Biochemist: The target is a DUF2383 domain-containing protein from Alphaproteobacteria, possibly just one domain of it: MSTDSTISTLNGLIKTTLDSMKGFKDAAEDAESTQFSTMFADFARERSEVATALQAEVRRLGGNPEDDSSFLAAAHRSFMDLKAAFTGKDDKAIIQEVERGEDYIKGKFQAALNDDDLDPSSRTVVERAFQSVEAGHDRASALKHSMP

The starting design is a 69-residue minibinder: SDEQKKIAMRKLNELEDMIDKNPDLDKDDLEYLYEWFEDVLEMAPDDMKEVKEKIKKIMRKLEKRIKRQ

Predicted structure:
């Protein structure tokens, strides 16, 4: 994969990660439980750290890193409001939506790592980021399953 | 309730407007939005027929844009 292609891949992951961060911030605002609200805020901070690491790699390659969430993050806020109108606010439903979003970001990282054209040095950075994403996904899944 | 239906319709109109004002959405974005609308269509109560029809209308618009990509 060329350097420009690697930059494009990294910027896609940055955008997806920033969308996930915004989704966690929205979930933190919507959660009725203080404990869940704090957890979601912590997840948002972790996604911010992942985005920062990916942005640093884009800069190292001489690219211009994405620094804003996508249109999809804005749409996501409206979709959450729409779901709440159907079912009311429900912390279990919020957690289920969080896990769905984490499945999405995990899949995006797996696809990037399964593409053998990614530059080796950037692959190492993406692998470290994926470990953080996978850990966050596993925590969200465990939280969902611990609920009655 | 009538209040929940009003909120849903307002949010659907906002989403439609946001999509219409963003002609630069690529095929991947449009497909992701389509999947989101599929999810909310399944969640929509059966007695909110107007809401379900609005969702389907937006999905048809997305489908046309996806095919033109």
């Amino acid at each position: 994969m060329s350097t420009d292609s690697t930059i494009s891949t990294l910027n896609g992951l940055i955008k997806t990660t920033l969308d996930s961060m915004k989704g966690f911030k929205d979930a933190a605002e919507d959660a009725e439980s203080t404990q869940f609200s704090t957890m979601f805020a912590d997840f948002a901070r972790e996604r911010s750290e992942v985005a920062t690491a990916l942005q640093a790699e884009v800069r190292r390659l001489g690219g211009n890193p994405e620094d804003d969430s996508s249109f999809l993050a804005a749409a996501h806020r409206s979709f959450m409001d729409l779901k709440a109108a159907f079912t009311g606010k429900d912390d279990k439903a919020i957690i289920q939506e969080v896990e769905r979003g984490e499945d999405y970001i995990k899949g995006k990282f797996q696809a990037a790592l399964n593409d053998d054209d990614l530059d080796p040095s950037s692959r190492t950075v993406v692998e470290r980021a994926f470990q953080s994403v996978e850990a966050g996904h596993d925590r969200a899944s465990a939280l969902k399953h611990s609920m009655p | 309730s009538d209040e929940q239906k009003k909120i849903a319709m307002r949010k659907l109109n906002e989403l439609e407007d946001m999509i219409d004002k963003n002609p630069d959405l690529d095929k991947d974005d449009l497909e992701y939005l389509y999947e989101w609308f599929e999810d909310v269509l399944e969640m929509a109560p059966d007695d909110m027929k107007e809401v379900k029809e609005k969702i389907k209308k937006i999905m048809r618009k997305l489908e046309k844009r996806i095919k033109r990509q």

Where do they meet?

Structural biologist: On a helical surface of the target. Phe71, Leu72, Ala75, Phe79, Leu82 and Phe86 form a hydrophobic strip, bordered by Ser78, Asp81, Lys83, Glu97, Arg100, Tyr104 and Lys108. The binder covers it mainly with its first two helices and the adjoining loops. Every structure and binding effect here is computed rather than measured, and may be mistaken.

Biochemist: With the starting design as the incumbent, what do Ala8Met, Leu12Tyr and Met48Phe do to the binder?

Structural biologist: This mutant is predicted to bind more weakly. In the incumbent, Ala8 and Met48 touch the target's Phe86, and Leu12 touches its Leu82. Three larger side chains may crowd that patch, but the mutant cannot be placed reliably, so its contacts are unknown.

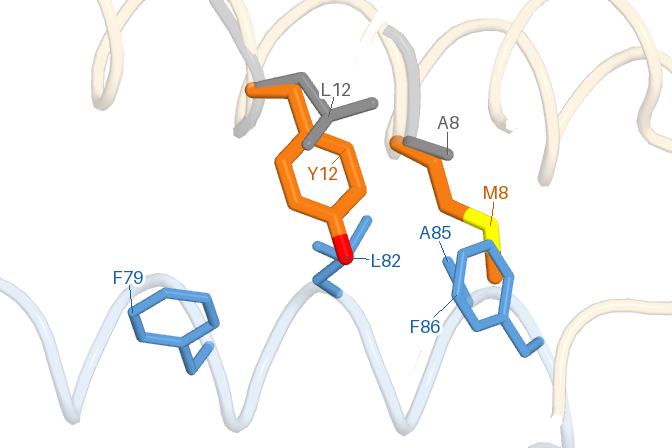
Ala8Met and Leu12Tyr, overlaid on the earlier pose near target Leu82 and Phe86, with old side chains gray, new ones orange and target residues blue. These views use one predicted model apiece and draw its polar contacts as dashes; the text counts only contacts that most of the models share.

Biochemist: What about Leu12Ser, Leu15Arg and Tyr32Asn?

Structural biologist: Predicted affinity falls sharply. Binder Leu15 normally lies against target Ala75, Ser78 and Phe79, while Tyr32 meets target Leu72 and Tyr104. No trustworthy pose emerges, but making three largely hydrophobic contact residues polar or charged plausibly costs too much packing.

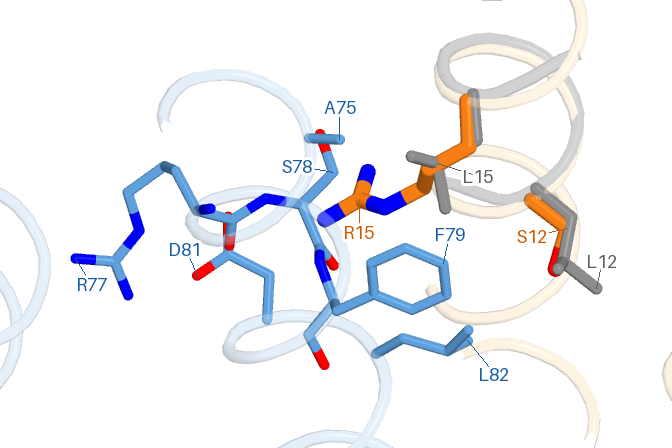
Leu15Arg and Leu12Ser, overlaid on the earlier pose near target Ala75, Phe79 and Leu82.

Biochemist: And Asp39Glu alone?

Structural biologist: It is predicted to be harmless, with no gain either. The longer acid keeps the salt bridge to target Lys83 and adds one to Arg100, yet stays near the target's negative Glu97. That repulsion may limit the benefit.

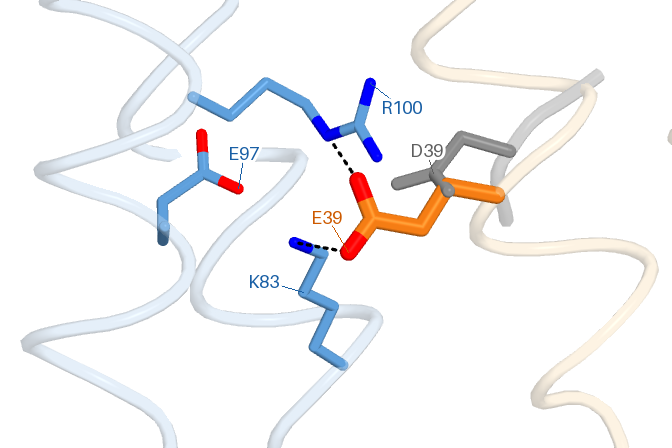
Asp39Glu beside target Lys83, Glu97 and Arg100.

Biochemist: What happens with Lys11Ala?

Structural biologist: The mutant scores level with the incumbent. Alanine gives up the salt bridge to target Asp81 but still touches Leu82. The bridge seems dispensable, as ion pairs often are when water competes for both partners.

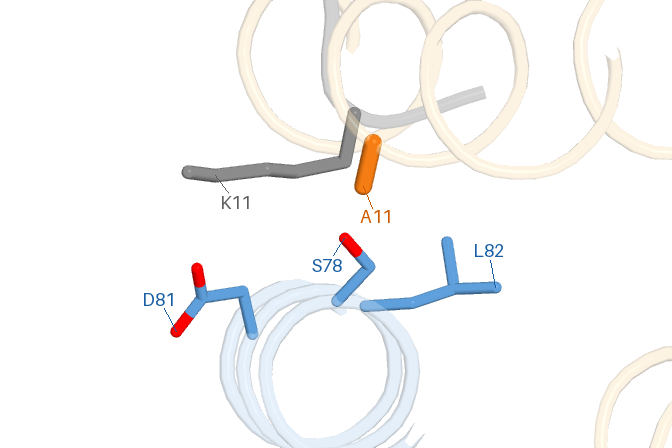
Lys11Ala near target Ser78, Asp81 and Leu82.

Biochemist: Take Ala8Arg, Leu12Ile and Asp39Trp together.

Structural biologist: That is expected to be a much weaker binder. A long, charged side chain replaces the alanine facing target Phe86, the residue on Leu82 changes shape, and tryptophan cannot form the salt bridge to Lys83. The pose is too uncertain to say which matters.

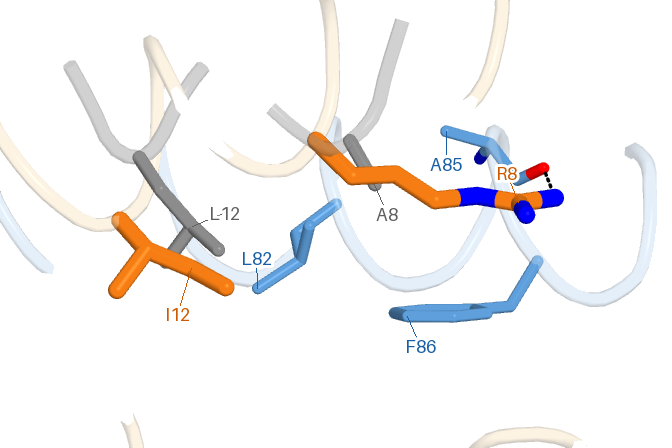
Ala8Arg and Leu12Ile near target Leu82, Ala85 and Phe86.

Biochemist: How does Glu35Ser fare?

Structural biologist: It is predicted to be helpful, and becomes the incumbent. The glutamate has no lasting target contact, whereas serine hydrogen-bonds to target Arg100, with the backbone taking part too. Elsewhere, binder Glu14 gains a hydrogen bond to target Ser78, and Asp26 and Asp29 pair with target Lys108, while some packing on Phe71 and Leu72 goes. The benefit may come from this wider resettling.

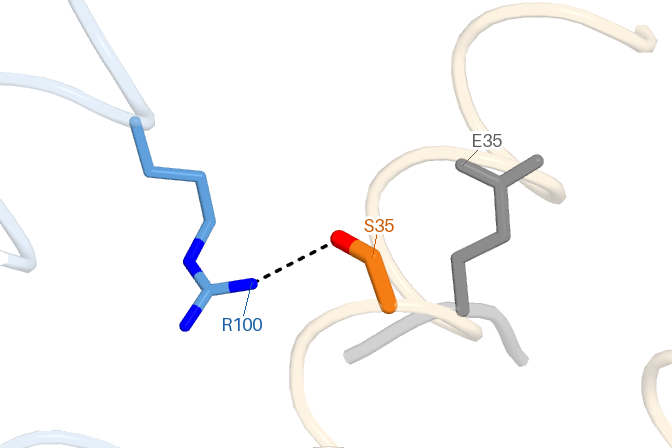
Glu35Ser beside target Arg100.

Biochemist: On that background, Asp39Ser with Ala44Val?

Structural biologist: Predicted affinity rises, so both are carried forward. Serine gives up a salt bridge, by now to target Arg100, but removes the negative charge beside Glu97. Valine offers more hydrophobic surface to target Phe86, which binder Val40 and Met48 now touch as Met43 and Val51 leave it. Either mutation could explain the gain.

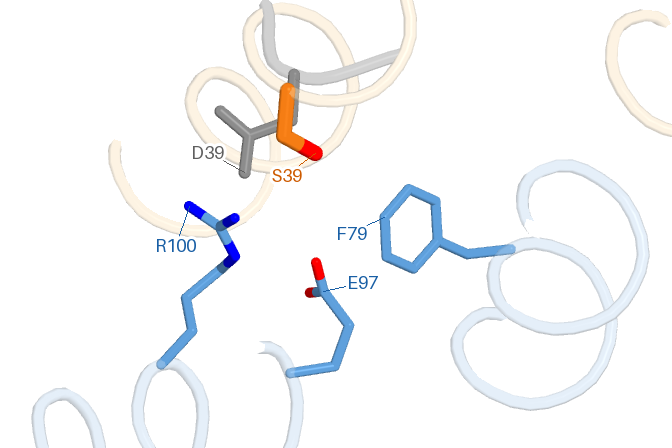
Asp39Ser near target Phe79, Glu97 and Arg100.

Biochemist: What does Leu25Met do?

Structural biologist: Predicted affinity holds steady, and the incumbent stays. Methionine covers target Phe71 as leucine does, though binder Met18 loses touch with that ring. Either hydrophobic side chain appears to suit this loop.

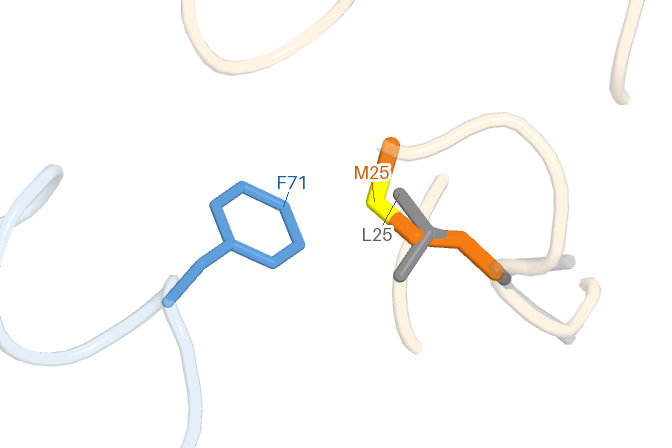
Leu25Met beside target Phe71.

Biochemist: And Lys11Leu?

Structural biologist: It scores about the same as the incumbent. Leucine lies against target Ser78, Asp81 and Leu82 without a salt bridge, and binder Ile7 slips off target Ala85. As with alanine, the charge seems optional, and the added hydrophobic surface brings no evident reward.

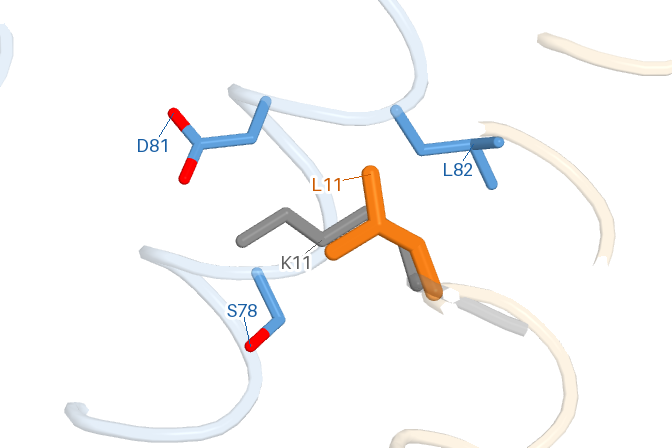
Lys11Leu near target Ser78, Asp81 and Leu82.

Biochemist: Suppose Leu15Tyr and Leu25Tyr come together.

Structural biologist: The pair is predicted to be very harmful. The leucines contact the target around Phe79 and Phe71 respectively, and rigid rings with polar tips may fit there poorly. That is conjecture, since no dependable arrangement of the complex emerges.

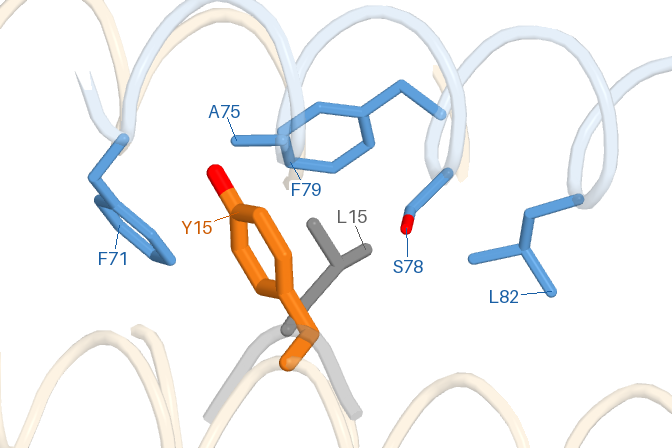
Leu15Tyr near target Ala75, Ser78 and Phe79.

Biochemist: How about Gln4Thr, Leu25Met and Lys27Leu?

Structural biologist: This mutant is predicted to bind more tightly and takes over as incumbent. Gln4 hydrogen-bonds to the backbone of target Ala85; threonine instead rests against Ala85 and Phe86. Met25 stays on target Phe71, and binder position 27 has no persistent target contact either way. Since Leu25Met alone is neutral, threonine's packing is an appealing explanation, though Leu27 could act indirectly.

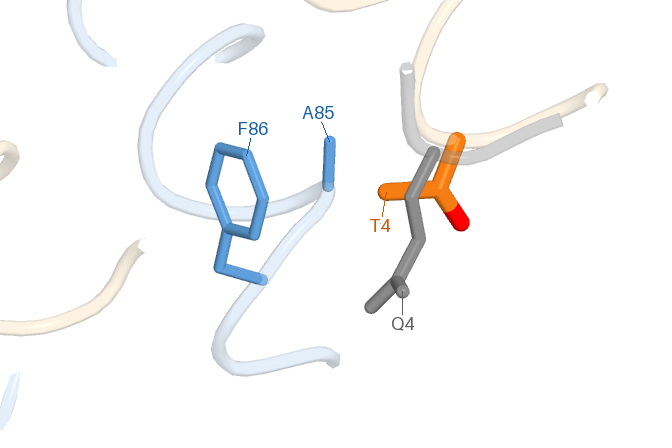
Gln4Thr beside target Ala85 and Phe86.

Biochemist: What is the effect of Lys11Arg with Asn22Leu?

Structural biologist: Predicted affinity drops steeply. Arginine keeps the salt bridge to target Asp81 but leaves Ser78, and leucine touches Phe71 as asparagine does. Binder Leu15 loses target Phe79 and Ser39 loses a hydrogen bond to Arg100, while packing grows around Phe71 and Leu72. These shifts don't clearly explain so large a loss.

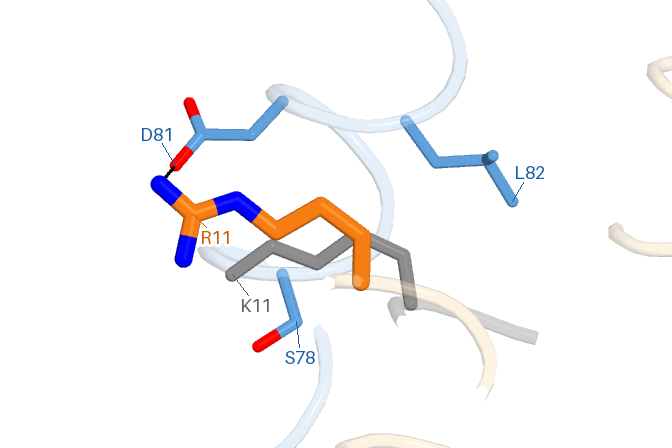
Lys11Arg near target Ser78, Asp81 and Leu82.

Biochemist: And Asp29Glu?

Structural biologist: The mutation is predicted to be neutral. Aspartate hydrogen-bonds to target Tyr104 and pairs with Lys108; glutamate drops both and leans on Leu72. Binder Asp28 picks up a salt bridge to Lys108, so neighboring acids may stand in for one another.

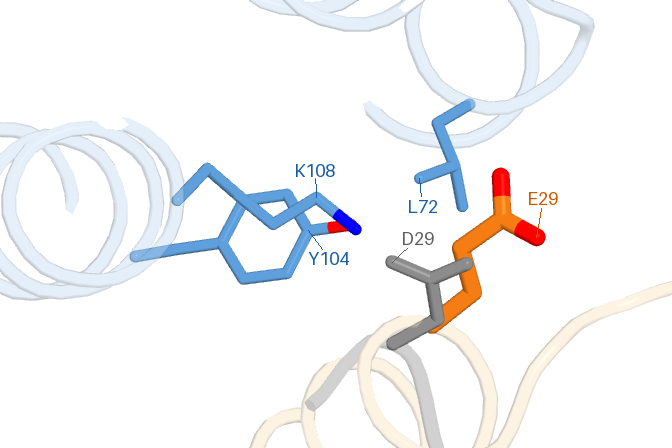
Asp29Glu near target Leu72, Tyr104 and Lys108.

Biochemist: What do Leu15Lys and Pro45Asp give?

Structural biologist: A mutant that scores far below the incumbent. Charges replace nonpolar residues facing target Phe79 and Phe86. Burying a charge without a partner is costly, which may be the reason, though the mutant has no convincing pose to inspect.

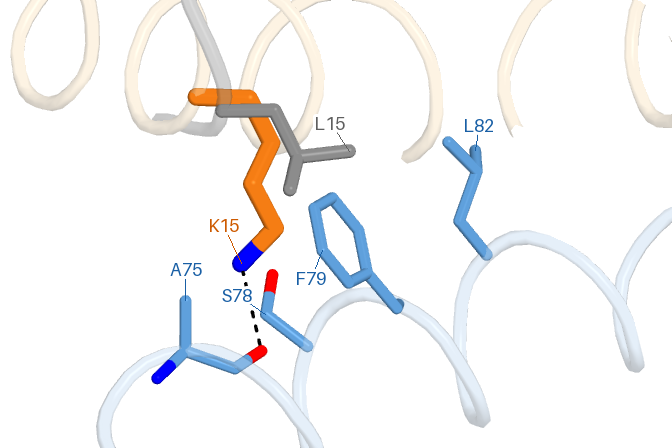
Leu15Lys near target Ala75, Ser78 and Phe79.

Biochemist: Consider Leu12Phe, Ser35Leu and Met43Asp.

Structural biologist: They are predicted to make binding much weaker. Phe12 still touches target Leu82, and Asp43 even gains a salt bridge to Lys83. But Leu35 loses the backbone hydrogen bond to target Arg100, binder Tyr32 also leaves Arg100, and Lys11 and Glu14 lose target Ser78. The new ion pair apparently cannot compensate, and no single mutation can be blamed.

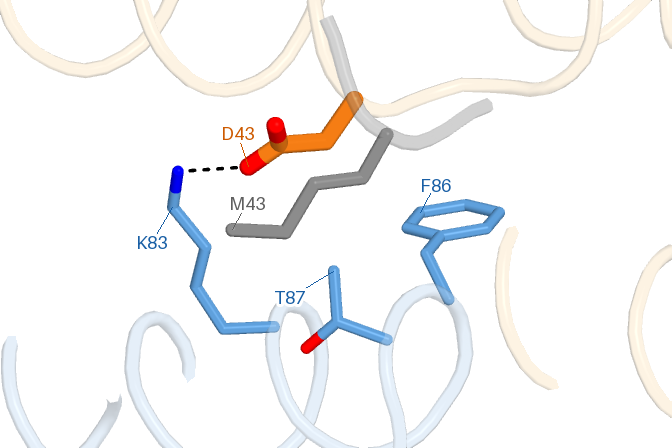
Met43Asp near target Lys83, Phe86 and Thr87.

Biochemist: What about Pro45Met by itself?

Structural biologist: It is predicted to be harmless but no better. Proline touches target Phe86, whereas methionine finds no regular partner, and binder Val40 gains target Phe79. With several other binder residues around Phe86, this contact looks expendable.

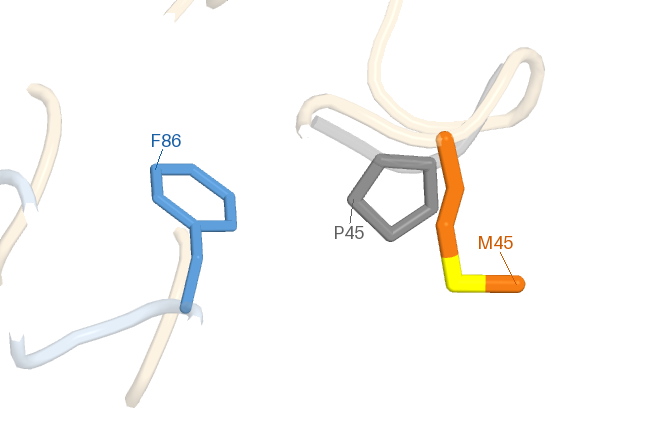
Pro45Met beside target Phe86.

Biochemist: And Leu12Lys with Leu15Met?

Structural biologist: Predicted affinity is essentially unchanged. Lys12 only grazes target Leu82, and Met15 keeps Ser78 and Phe79 while losing Ala75. Binder Ser35 and Ser39 lose their hydrogen bonds to target Arg100. Methionine presumably preserves the hydrophobic character at 15, while position 12 may be peripheral enough for lysine's charge to reach water.

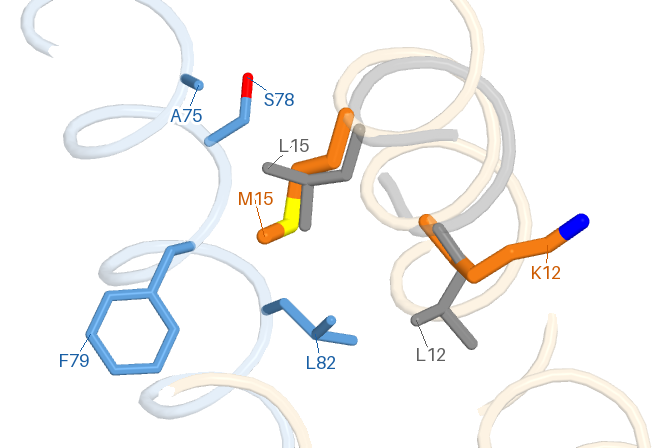
Leu15Met and Leu12Lys near target Ser78, Phe79 and Leu82.

Biochemist: What comes of Asp26Ala, Val40Ile and Val44Ala?

Structural biologist: The mutant is expected to be a far weaker binder. Ala26 loses the salt bridge to target Lys108, and Ala44 offers Phe86 a smaller side chain. Ile40 reaches target Phe79 and Lys83 as well as Leu82 and Phe86, but binder Thr4 leaves Phe86 and both serines release Arg100. Broader contact at one position need not mean a better overall fit, although the three effects cannot be separated.

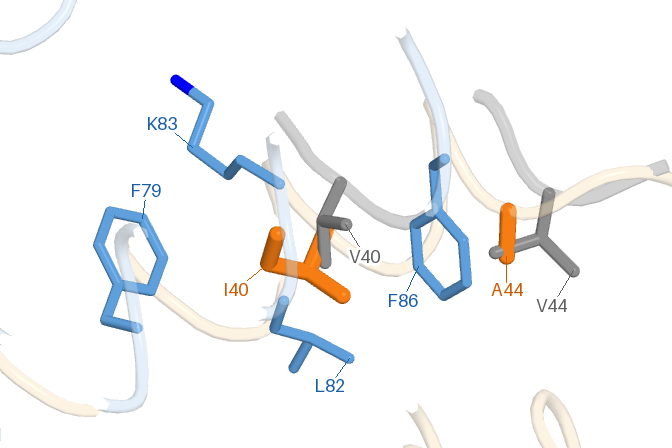
Val40Ile and Val44Ala near target Phe79, Leu82, Lys83 and Phe86.

Biochemist: How do Asp28Ser and Leu33Val compare with the incumbent?

Structural biologist: Together they score above it, and both are kept. Asp28 only brushes target Tyr104 and Lys108, whereas serine hydrogen-bonds to Lys108. Valine largely withdraws from target Leu72, and binder Ser35 loses its backbone bond to Arg100. The new hydrogen bond, less crowding among the binder's acids or the smaller residue at 33 could each contribute.

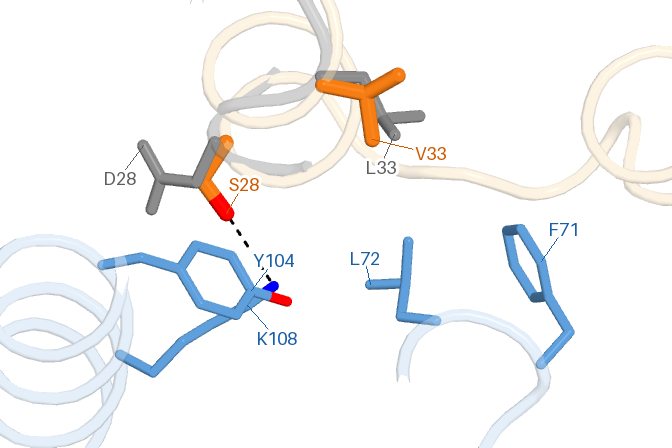
Asp28Ser and Leu33Val near target Leu72, Tyr104 and Lys108.

Biochemist: Which design comes out best overall?

Structural biologist: That last mutant, which is predicted to bind far more tightly than the start, with a confidently modelled interface. It carries Gln4Thr, Leu25Met, Lys27Leu, Asp28Ser, Leu33Val, Glu35Ser, Asp39Ser and Ala44Val.

Its sequence is: SDETKKIAMRKLNELEDMIDKNPDMDLSDLEYVYSWFESVLEMVPDDMKEVKEKIKKIMRKLEKRIKRQ

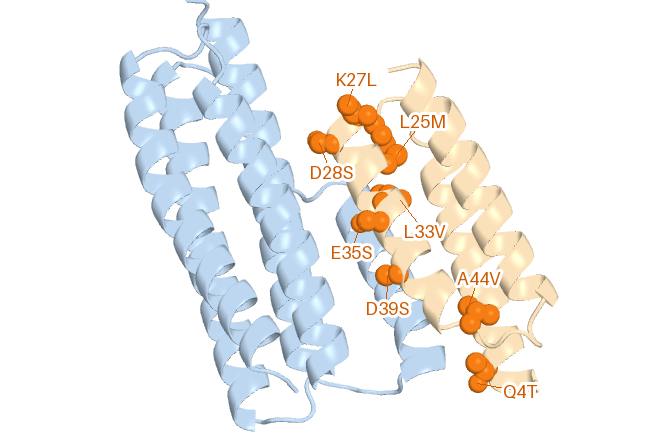
The final complex, with the target pale blue, the binder pale orange and side chains that differ from the start as orange spheres.

Biochemist: So what does this target want from a binder?

Structural biologist: The predictions favor mostly modest, nonpolar side chains along its hydrophobic strip. Binder position 15 suits leucine or methionine against target Phe79, as does position 25 against Phe71. Thr4, Ala8, Val40, Val44 and Met48 surround target Phe86. The binder's aromatic Trp36 lies on target Ala75, His76 and Phe79, and Tyr32 on Arg100, Gly101 and Tyr104, though neither is varied alone.

At the polar border, they favor serine at binder positions 28, 35 and 39, with Asp26 and Asp29 facing target Lys108. Ser35 ends up without a steady target contact, so its value may be indirect. Position 11 accepts alanine or leucine, and 45 accepts methionine.

They argue against a charge or tyrosine at 15 and a long side chain at 8, although those warnings rest on combined mutations. An acid near target Glu97 may also be best avoided, and an extra salt bridge is no guarantee of higher predicted affinity.